Substitutions in a nanobody designed against a Candidatus Shapirobacteria toxin

The target was a toxin from Candidatus Shapirobacteria.

Target sequence, possibly a single domain: MKFEPLNFQWDEGNQNKNWQKHQVSKTESEEIFFDNYKIVINDFLHSDKEKRWILFGKTKQKRILYTVFTIRKKIIRIISARDANKKEKKLYEKKARNSKIQK

Starting nanobody sequence: QVQLQESGGGLVQAGGSLRLSCTTSGRTDDPYILSWFRQAPGEEREFVGAIDTLYGRTDYADSVKGRFTISRDNAKNTFYLQMNSLKTEDTAVYYCAAKDMTIRVGEPPPRYWGQGTQVTVSS

All structures and binding outcomes described here were computed predictions, not measurements.

1. The first design changed nanobody Asp29 to Ser, Tyr55 to Phe and Arg104 to Gly (numbered sequentially), and ranked worse than its parent, the best design up to that point. In CDR1, Ser29 gave up a salt bridge to target Lys94. In CDR2, Phe55 lay against target Ile54 and Tyr66 but, lacking a hydroxyl, lost the hydrogen bond to Glu88. These losses may have outweighed any relief from removing the charge of Arg104, in CDR3, near target Lys95.

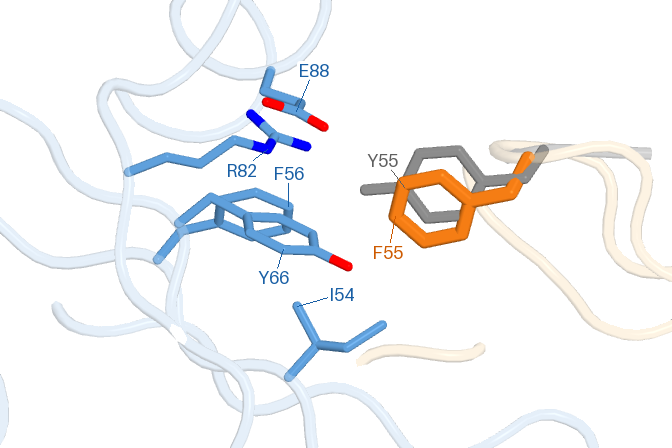
Tyr55 to Phe, with the old side chain in gray, the new in orange, and target Ile54, Phe56, Tyr66, Arg82 and Glu88 in blue. Here and below, any dashes link polar atoms that lie close in one sampled model; only those that persist from model to model count as bonds in the text.

2. Thr58 to Leu with Met101 to Phe was predicted to be deleterious. Position 58 was peripheral, whereas Met101 in CDR3 had formed a main-chain hydrogen bond with target Asn42. Phe101 still touched target Ile41 but lost that bond, and nanobody Ile103 lost contact with target Met1 and Asn42, suggesting that the rigid ring displaced the loop.

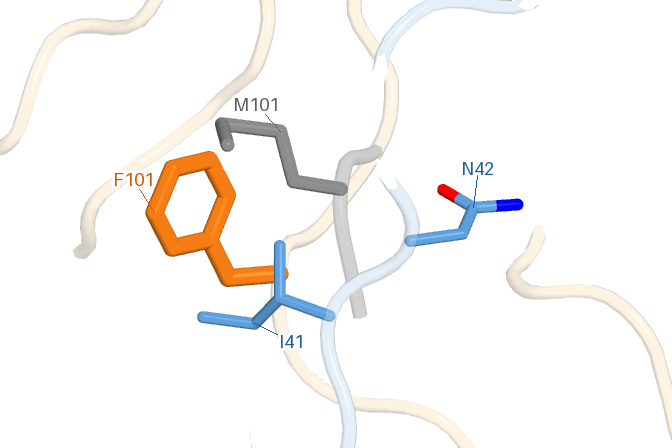
Met101 to Phe beside target Ile41 and Asn42.

3. The design combining Leu54 to Phe and Val105 to Ile ranked better and became the parent. In CDR2, Phe54 preserved the backbone hydrogen bond to target Lys87 and exchanged contact with Phe56 for packing along the helix at Glu88 and Leu91. Ile105 in CDR3 made no lasting contact, so the broad aromatic face was the likelier source of the gain, although it was not tested alone.

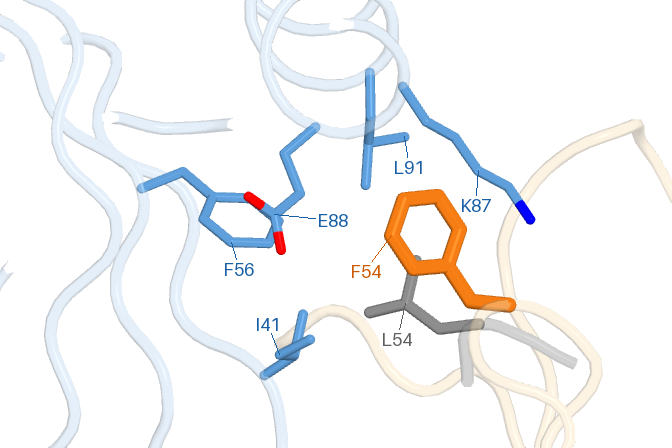
Leu54 to Phe among target Ile41, Phe56, Lys87, Glu88 and Leu91.

4. Phe54 to Tyr was predicted to be strongly deleterious. The parent's ring had rested on target Lys87, Glu88 and Leu91, but the new complex could not be modelled reliably. The added hydroxyl may have been difficult to accommodate, though no contacts were available to show this.

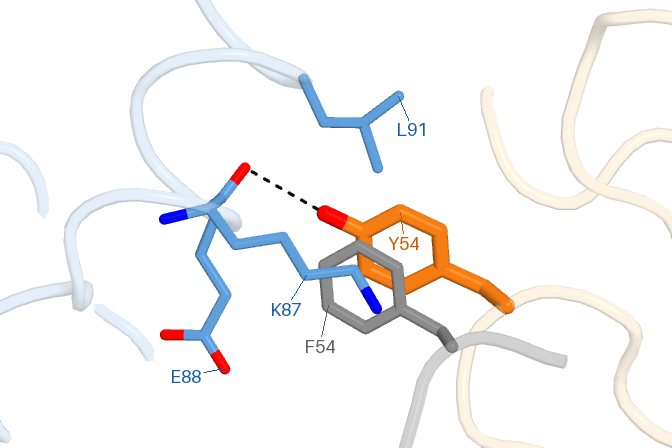
Phe54 to Tyr near target Lys87, Glu88 and Leu91.

5. Changing Ile33 to Leu in CDR1 was predicted to be neutral, and the parent was retained. Leu33 pressed against target Phe44, which isoleucine had only grazed, and nanobody Asp52 and Asp59 also reached this ring. Meanwhile Asp52 left target Leu45 and nanobody Thr102 left target Ile41, so packing appeared to be redistributed without net benefit.

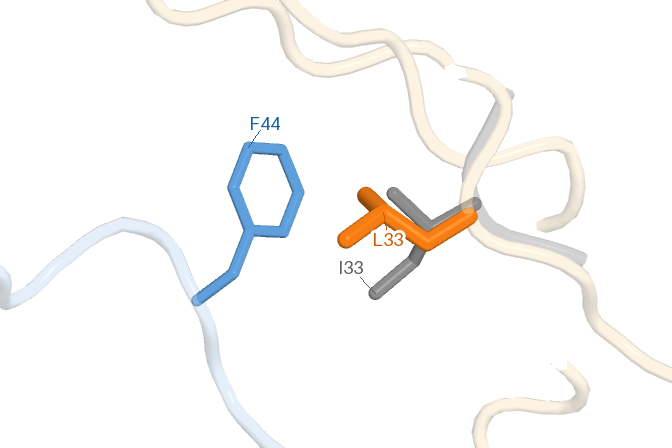
Ile33 to Leu next to target Phe44.

6. With Phe54 to Trp and Pro109 to Thr, the design ranked far worse. Trp54 still met target Lys87 and Leu91, but lost the backbone hydrogen bond to Lys87 and the packing against Glu88, as though the indole were too large to seat closely. Pro109 had only brushed target Asn42, but its removal could also have loosened CDR3.

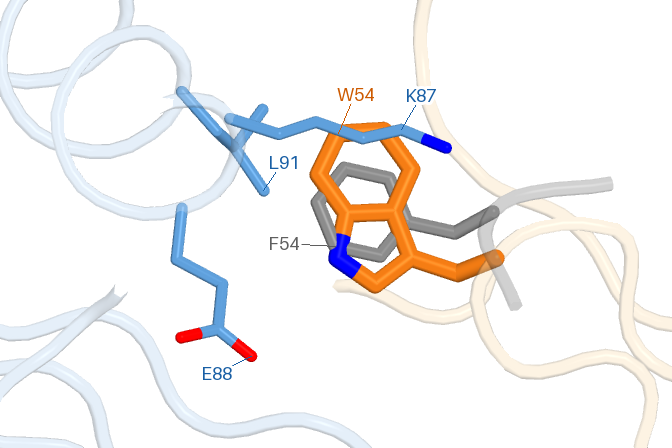
Phe54 to Trp with target Lys87, Glu88 and Leu91.

7. Asp30 to Glu, Ala50 to Ser and Phe54 to Trp were together predicted to be strongly deleterious. In the parent, Asp30 paired with target Lys94 and Lys95, Ala50 lay at the edge of target Leu45, and Phe54 covered the helix. No dependable binding geometry emerged for the variant. Trp54, shared with the preceding design, was a plausible but unproven cause.

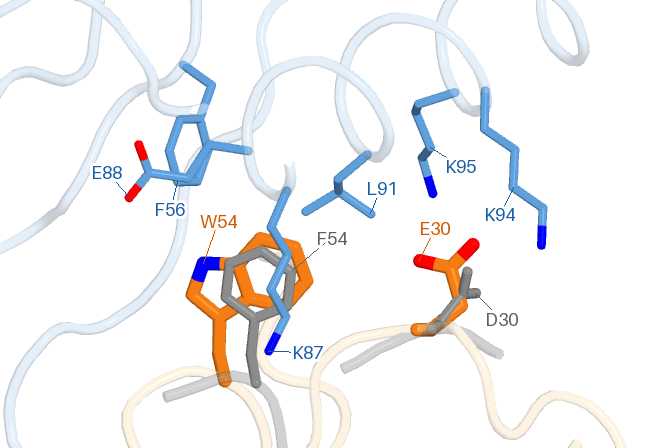
Phe54 to Trp and Asp30 to Glu, with target Phe56, Lys87, Glu88, Leu91, Lys94 and Lys95.

8. The single substitution Thr102 to Ile was predicted to be beneficial and was carried forward. This CDR3 residue remained against target Ile39 and Lys95 and no longer touched Ile41, so new contacts did not account for the gain. Chemistry may have done so, since a wholly nonpolar side chain should suit Ile39 and the aliphatic stem of Lys95 better than one bearing a hydroxyl.

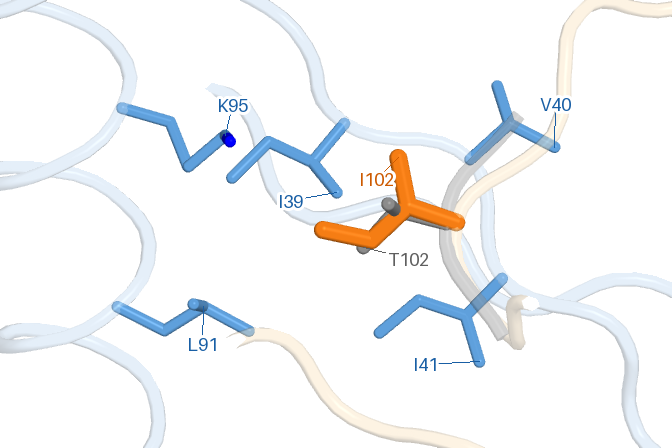
Thr102 to Ile among target Ile39, Val40, Ile41, Leu91 and Lys95.

9. A design carrying Ala50 to Asp and Asp52 to Tyr ranked far worse than the new parent. Tyr52 lay on target Phe44 as aspartate had, while Asp50 lost alanine's marginal contact with that ring. These small differences left the large decline unexplained, although a new charge beside a hydrophobic surface or crowding within CDR2 could have contributed.

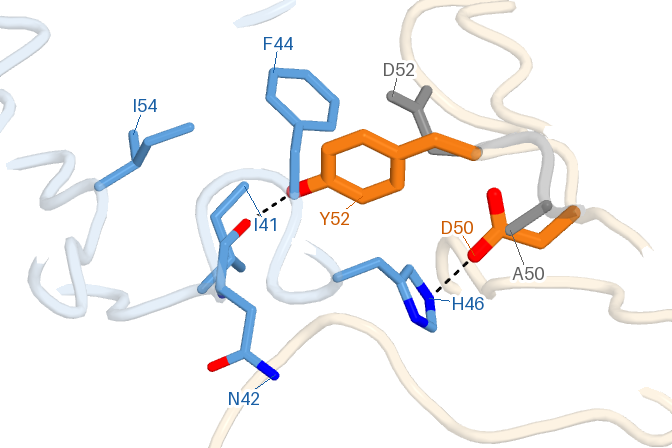
Asp52 to Tyr and Ala50 to Asp near target Ile41, Asn42, Phe44, His46 and Ile54.

10. Phe54 to Tyr, repeated in the parent containing Ile102, was predicted to be deleterious. Tyr54 kept the helix contacts and added hydrogen bonds to the backbone of target Lys87 and Glu88, but no longer reached target Phe56. The new bonds presumably failed to repay the lost packing and the cost of stripping water from the hydroxyl.

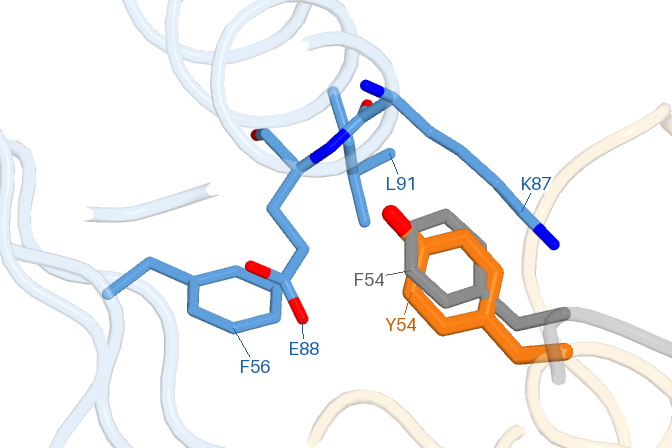
Phe54 to Tyr beside target Phe56, Lys87, Glu88 and Leu91.

11. The combination of Asp30 to Glu, Tyr55 to His and Ile105 to Thr ranked far worse. Glu30 maintained the salt bridge to target Lys95, but the shorter His55 lost the hydrogen bond to target Glu88 and only skimmed the surrounding surface. Ile105, which in this parent lay against target Val40, Phe69 and Ile71, gave way to a threonine with no stable contact. Either loss could have mattered.

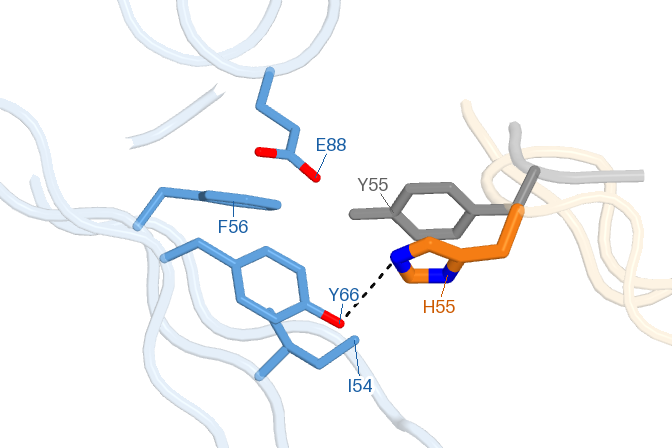
Tyr55 to His with target Ile54, Phe56, Tyr66 and Glu88.

12. Asp30 to Gly together with Phe54 to Met was predicted to be deleterious. Met54 reproduced the contacts of phenylalanine, and nanobody Thr53 gained a backbone hydrogen bond to target Lys87, but Gly30 could not pair with target Lys95. The missing salt bridge was the visible cost; the greater flexibility of both new residues may have added to it.

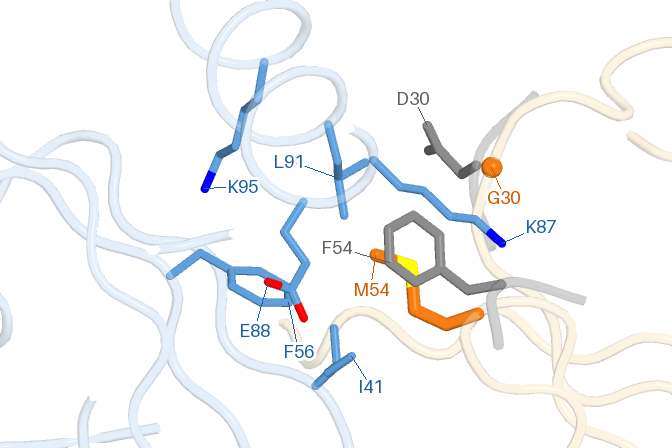
Phe54 to Met and Asp30 to Gly, with target Ile41, Phe56, Lys87, Glu88, Leu91 and Lys95.

13. After Asp52 to Lys and Ile105 to Thr, the design ranked worse. Lys52 left target Phe44 for Leu45 and engaged target Asp43 through a salt bridge and a hydrogen bond to its backbone. Thr105 again lost the hydrophobic patch at target Val40, Phe69 and Ile71. The new ion pair was evidently insufficient, though the effects of the substitutions could not be separated.

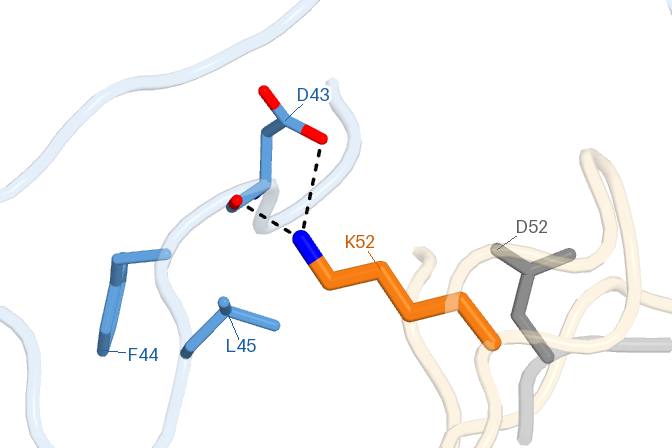
Asp52 to Lys beside target Asp43, Phe44 and Leu45.

14. Ala50 to Val, Ile103 to Leu and Ile105 to Tyr were jointly predicted to be neutral and were not kept. Val50 made fuller contact with target Phe44. Leu103 held the main-chain hydrogen bond to target Val40 while trading Asn42 and Trp53 for Met1, and Tyr105 moved from the hydrophobic patch to target Lys2. Gains and losses may have cancelled.

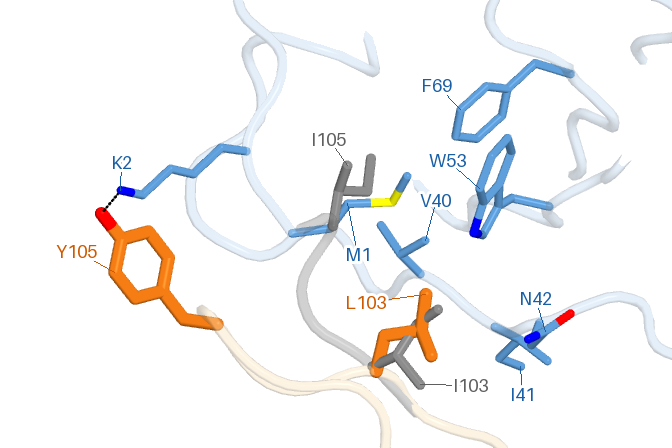
Ile103 to Leu and Ile105 to Tyr, with target Met1, Lys2, Val40, Ile41, Asn42, Trp53 and Phe69.

15. With only Ile105 to Leu, the design ranked about level with the parent, which was retained. Leu105 touched target Met1 in place of Val40, Phe69 and Ile71. That patch therefore seemed dispensable, implying that the earlier Thr105 designs suffered from their accompanying substitutions or from threonine's polarity.

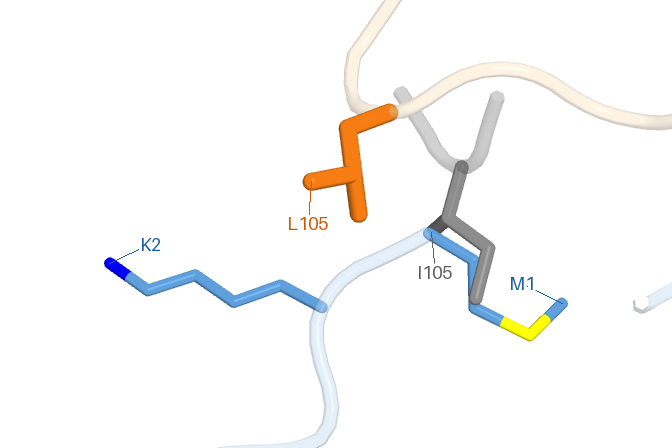
Ile105 to Leu near target Met1 and Lys2, with the parent superimposed on the new pose.

16. The substitutions Ile102 to Trp, Ile103 to Thr and Ile105 to Val were predicted to be strongly deleterious. Trp102 reached the same target residues as before, Ile39 and Lys95, and Val105 shifted to target Met1 as the tolerated leucine had. Thr103 kept its main-chain bond but lost side-chain packing against target Val40, Asn42 and Trp53. This suggested a need for a nonpolar residue at 103, without excluding a penalty from the bulk of Trp102.

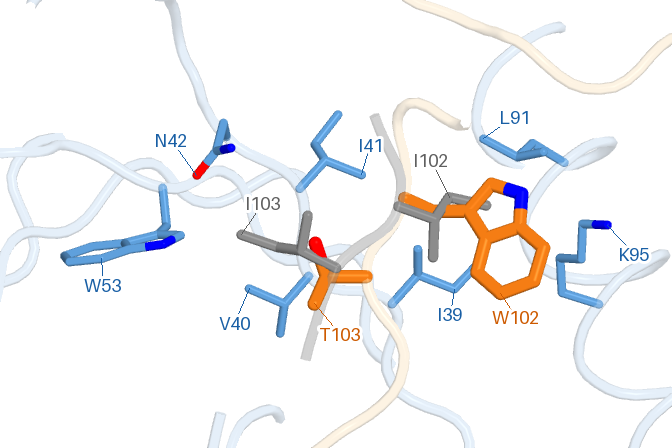
Ile102 to Trp and Ile103 to Thr, with target Ile39, Val40, Ile41, Asn42, Trp53, Leu91 and Lys95.

17. A design with Tyr55 to Trp, Asp100 to Arg and Ile103 to Val ranked better and replaced the parent. Trp55 retained a hydrogen bond to target Glu88 while spreading across Ile41, Ile54, Phe56 and Tyr66, consistent with an indole offering both a donor and a wide nonpolar face. Val103 preserved the contacts of isoleucine, and neither residue at 100 engaged the target persistently. Trp55 was thus the probable contributor, although no variant isolated it.

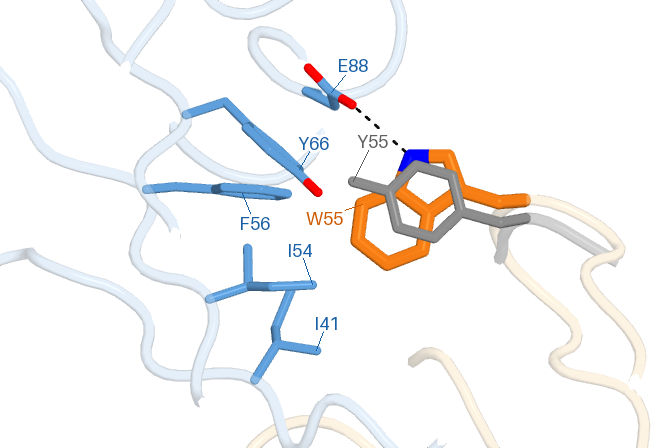
Tyr55 to Trp among target Ile41, Ile54, Phe56, Tyr66 and Glu88.

18. Introducing Asp29 to Ile, Asp52 to Ile and Val103 to Leu was predicted to be strongly deleterious. In the parent, Asp29 formed a salt bridge with target Lys94, Asp52 lay against target Phe44, and Val103 bound along the target strand at Val40. The variant could not be placed with confidence, leaving the cause uncertain. Because Leu103 had appeared in a neutral design, suspicion fell more on the loss of the aspartates.

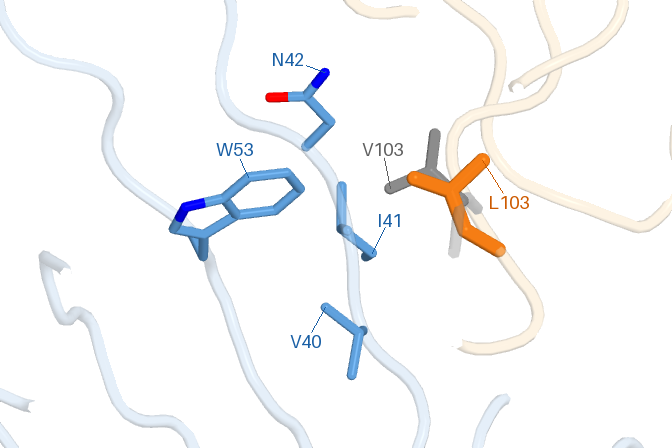
Val103 to Leu near target Val40, Ile41, Asn42 and Trp53.

19. On its own, Trp55 to Val ranked far worse. Valine sustained neither the packing against target Ile41, Ile54, Phe56 and Tyr66 nor the hydrogen bond to Glu88. A short side chain without a donor apparently could not serve this part of the interface.

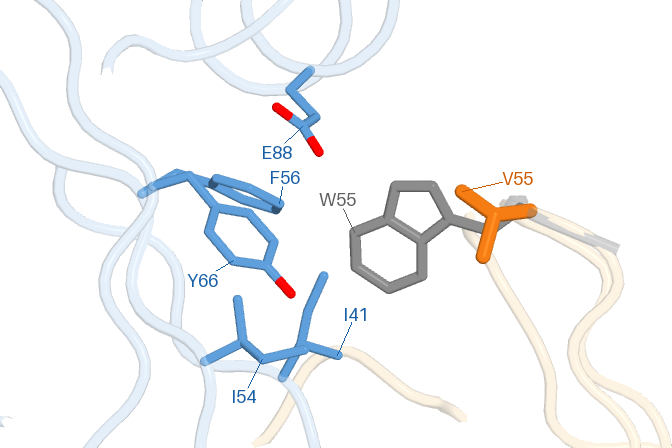
Trp55 to Val with target Ile41, Ile54, Phe56, Tyr66 and Glu88.

The best design overall was design 17, which ranked far better than the starting nanobody and had a confidently predicted interface. It carried Leu54 to Phe, Tyr55 to Trp, Asp100 to Arg, Thr102 to Ile, Ile103 to Val and Val105 to Ile.

Final sequence: QVQLQESGGGLVQAGGSLRLSCTTSGRTDDPYILSWFRQAPGEEREFVGAIDTFWGRTDYADSVKGRFTISRDNAKNTFYLQMNSLKTEDTAVYYCAAKRMIVRIGEPPPRYWGQGTQVTVSS

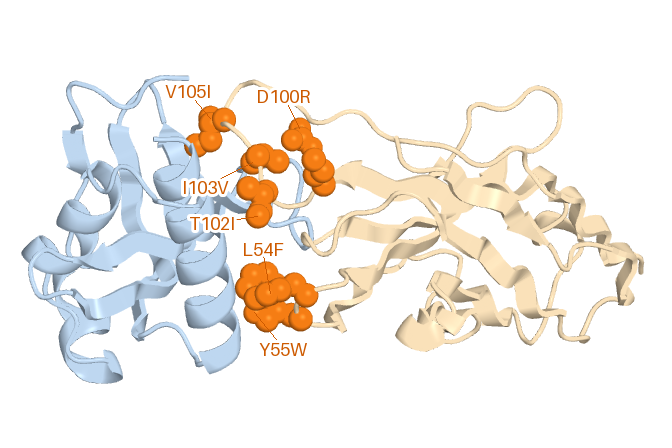
The final complex, with the target in pale blue, the nanobody in pale orange, and side chains that differ from the start as orange spheres.

Taken together, the predictions favored a binder with two aromatic anchors in CDR2: Phe54 against target Phe56 and the helix at Lys87, Glu88 and Leu91, and Trp55 covering the neighboring strands while hydrogen bonding to Glu88. In CDR3, they favored main-chain bonds from Met101 and Val103 to target Asn42 and Val40, with moderately sized aliphatic side chains at 102 and 103. Nanobody position 105 was more permissive, accepting isoleucine or leucine. Around this core, the preferred design kept Asp29 and Asp30 opposite target Lys94 and Lys95, Ala50 and Asp52 against target Phe44, and the untested Arg57 paired with target Asp43.

The predictions most directly disfavored tyrosine at nanobody position 54 and valine at 55. On the weaker evidence of combined substitutions, they also argued against tryptophan at 54, phenylalanine or histidine at 55, phenylalanine at 101, a polar residue at 103, larger residues at 52, and removal of the CDR1 negative charges.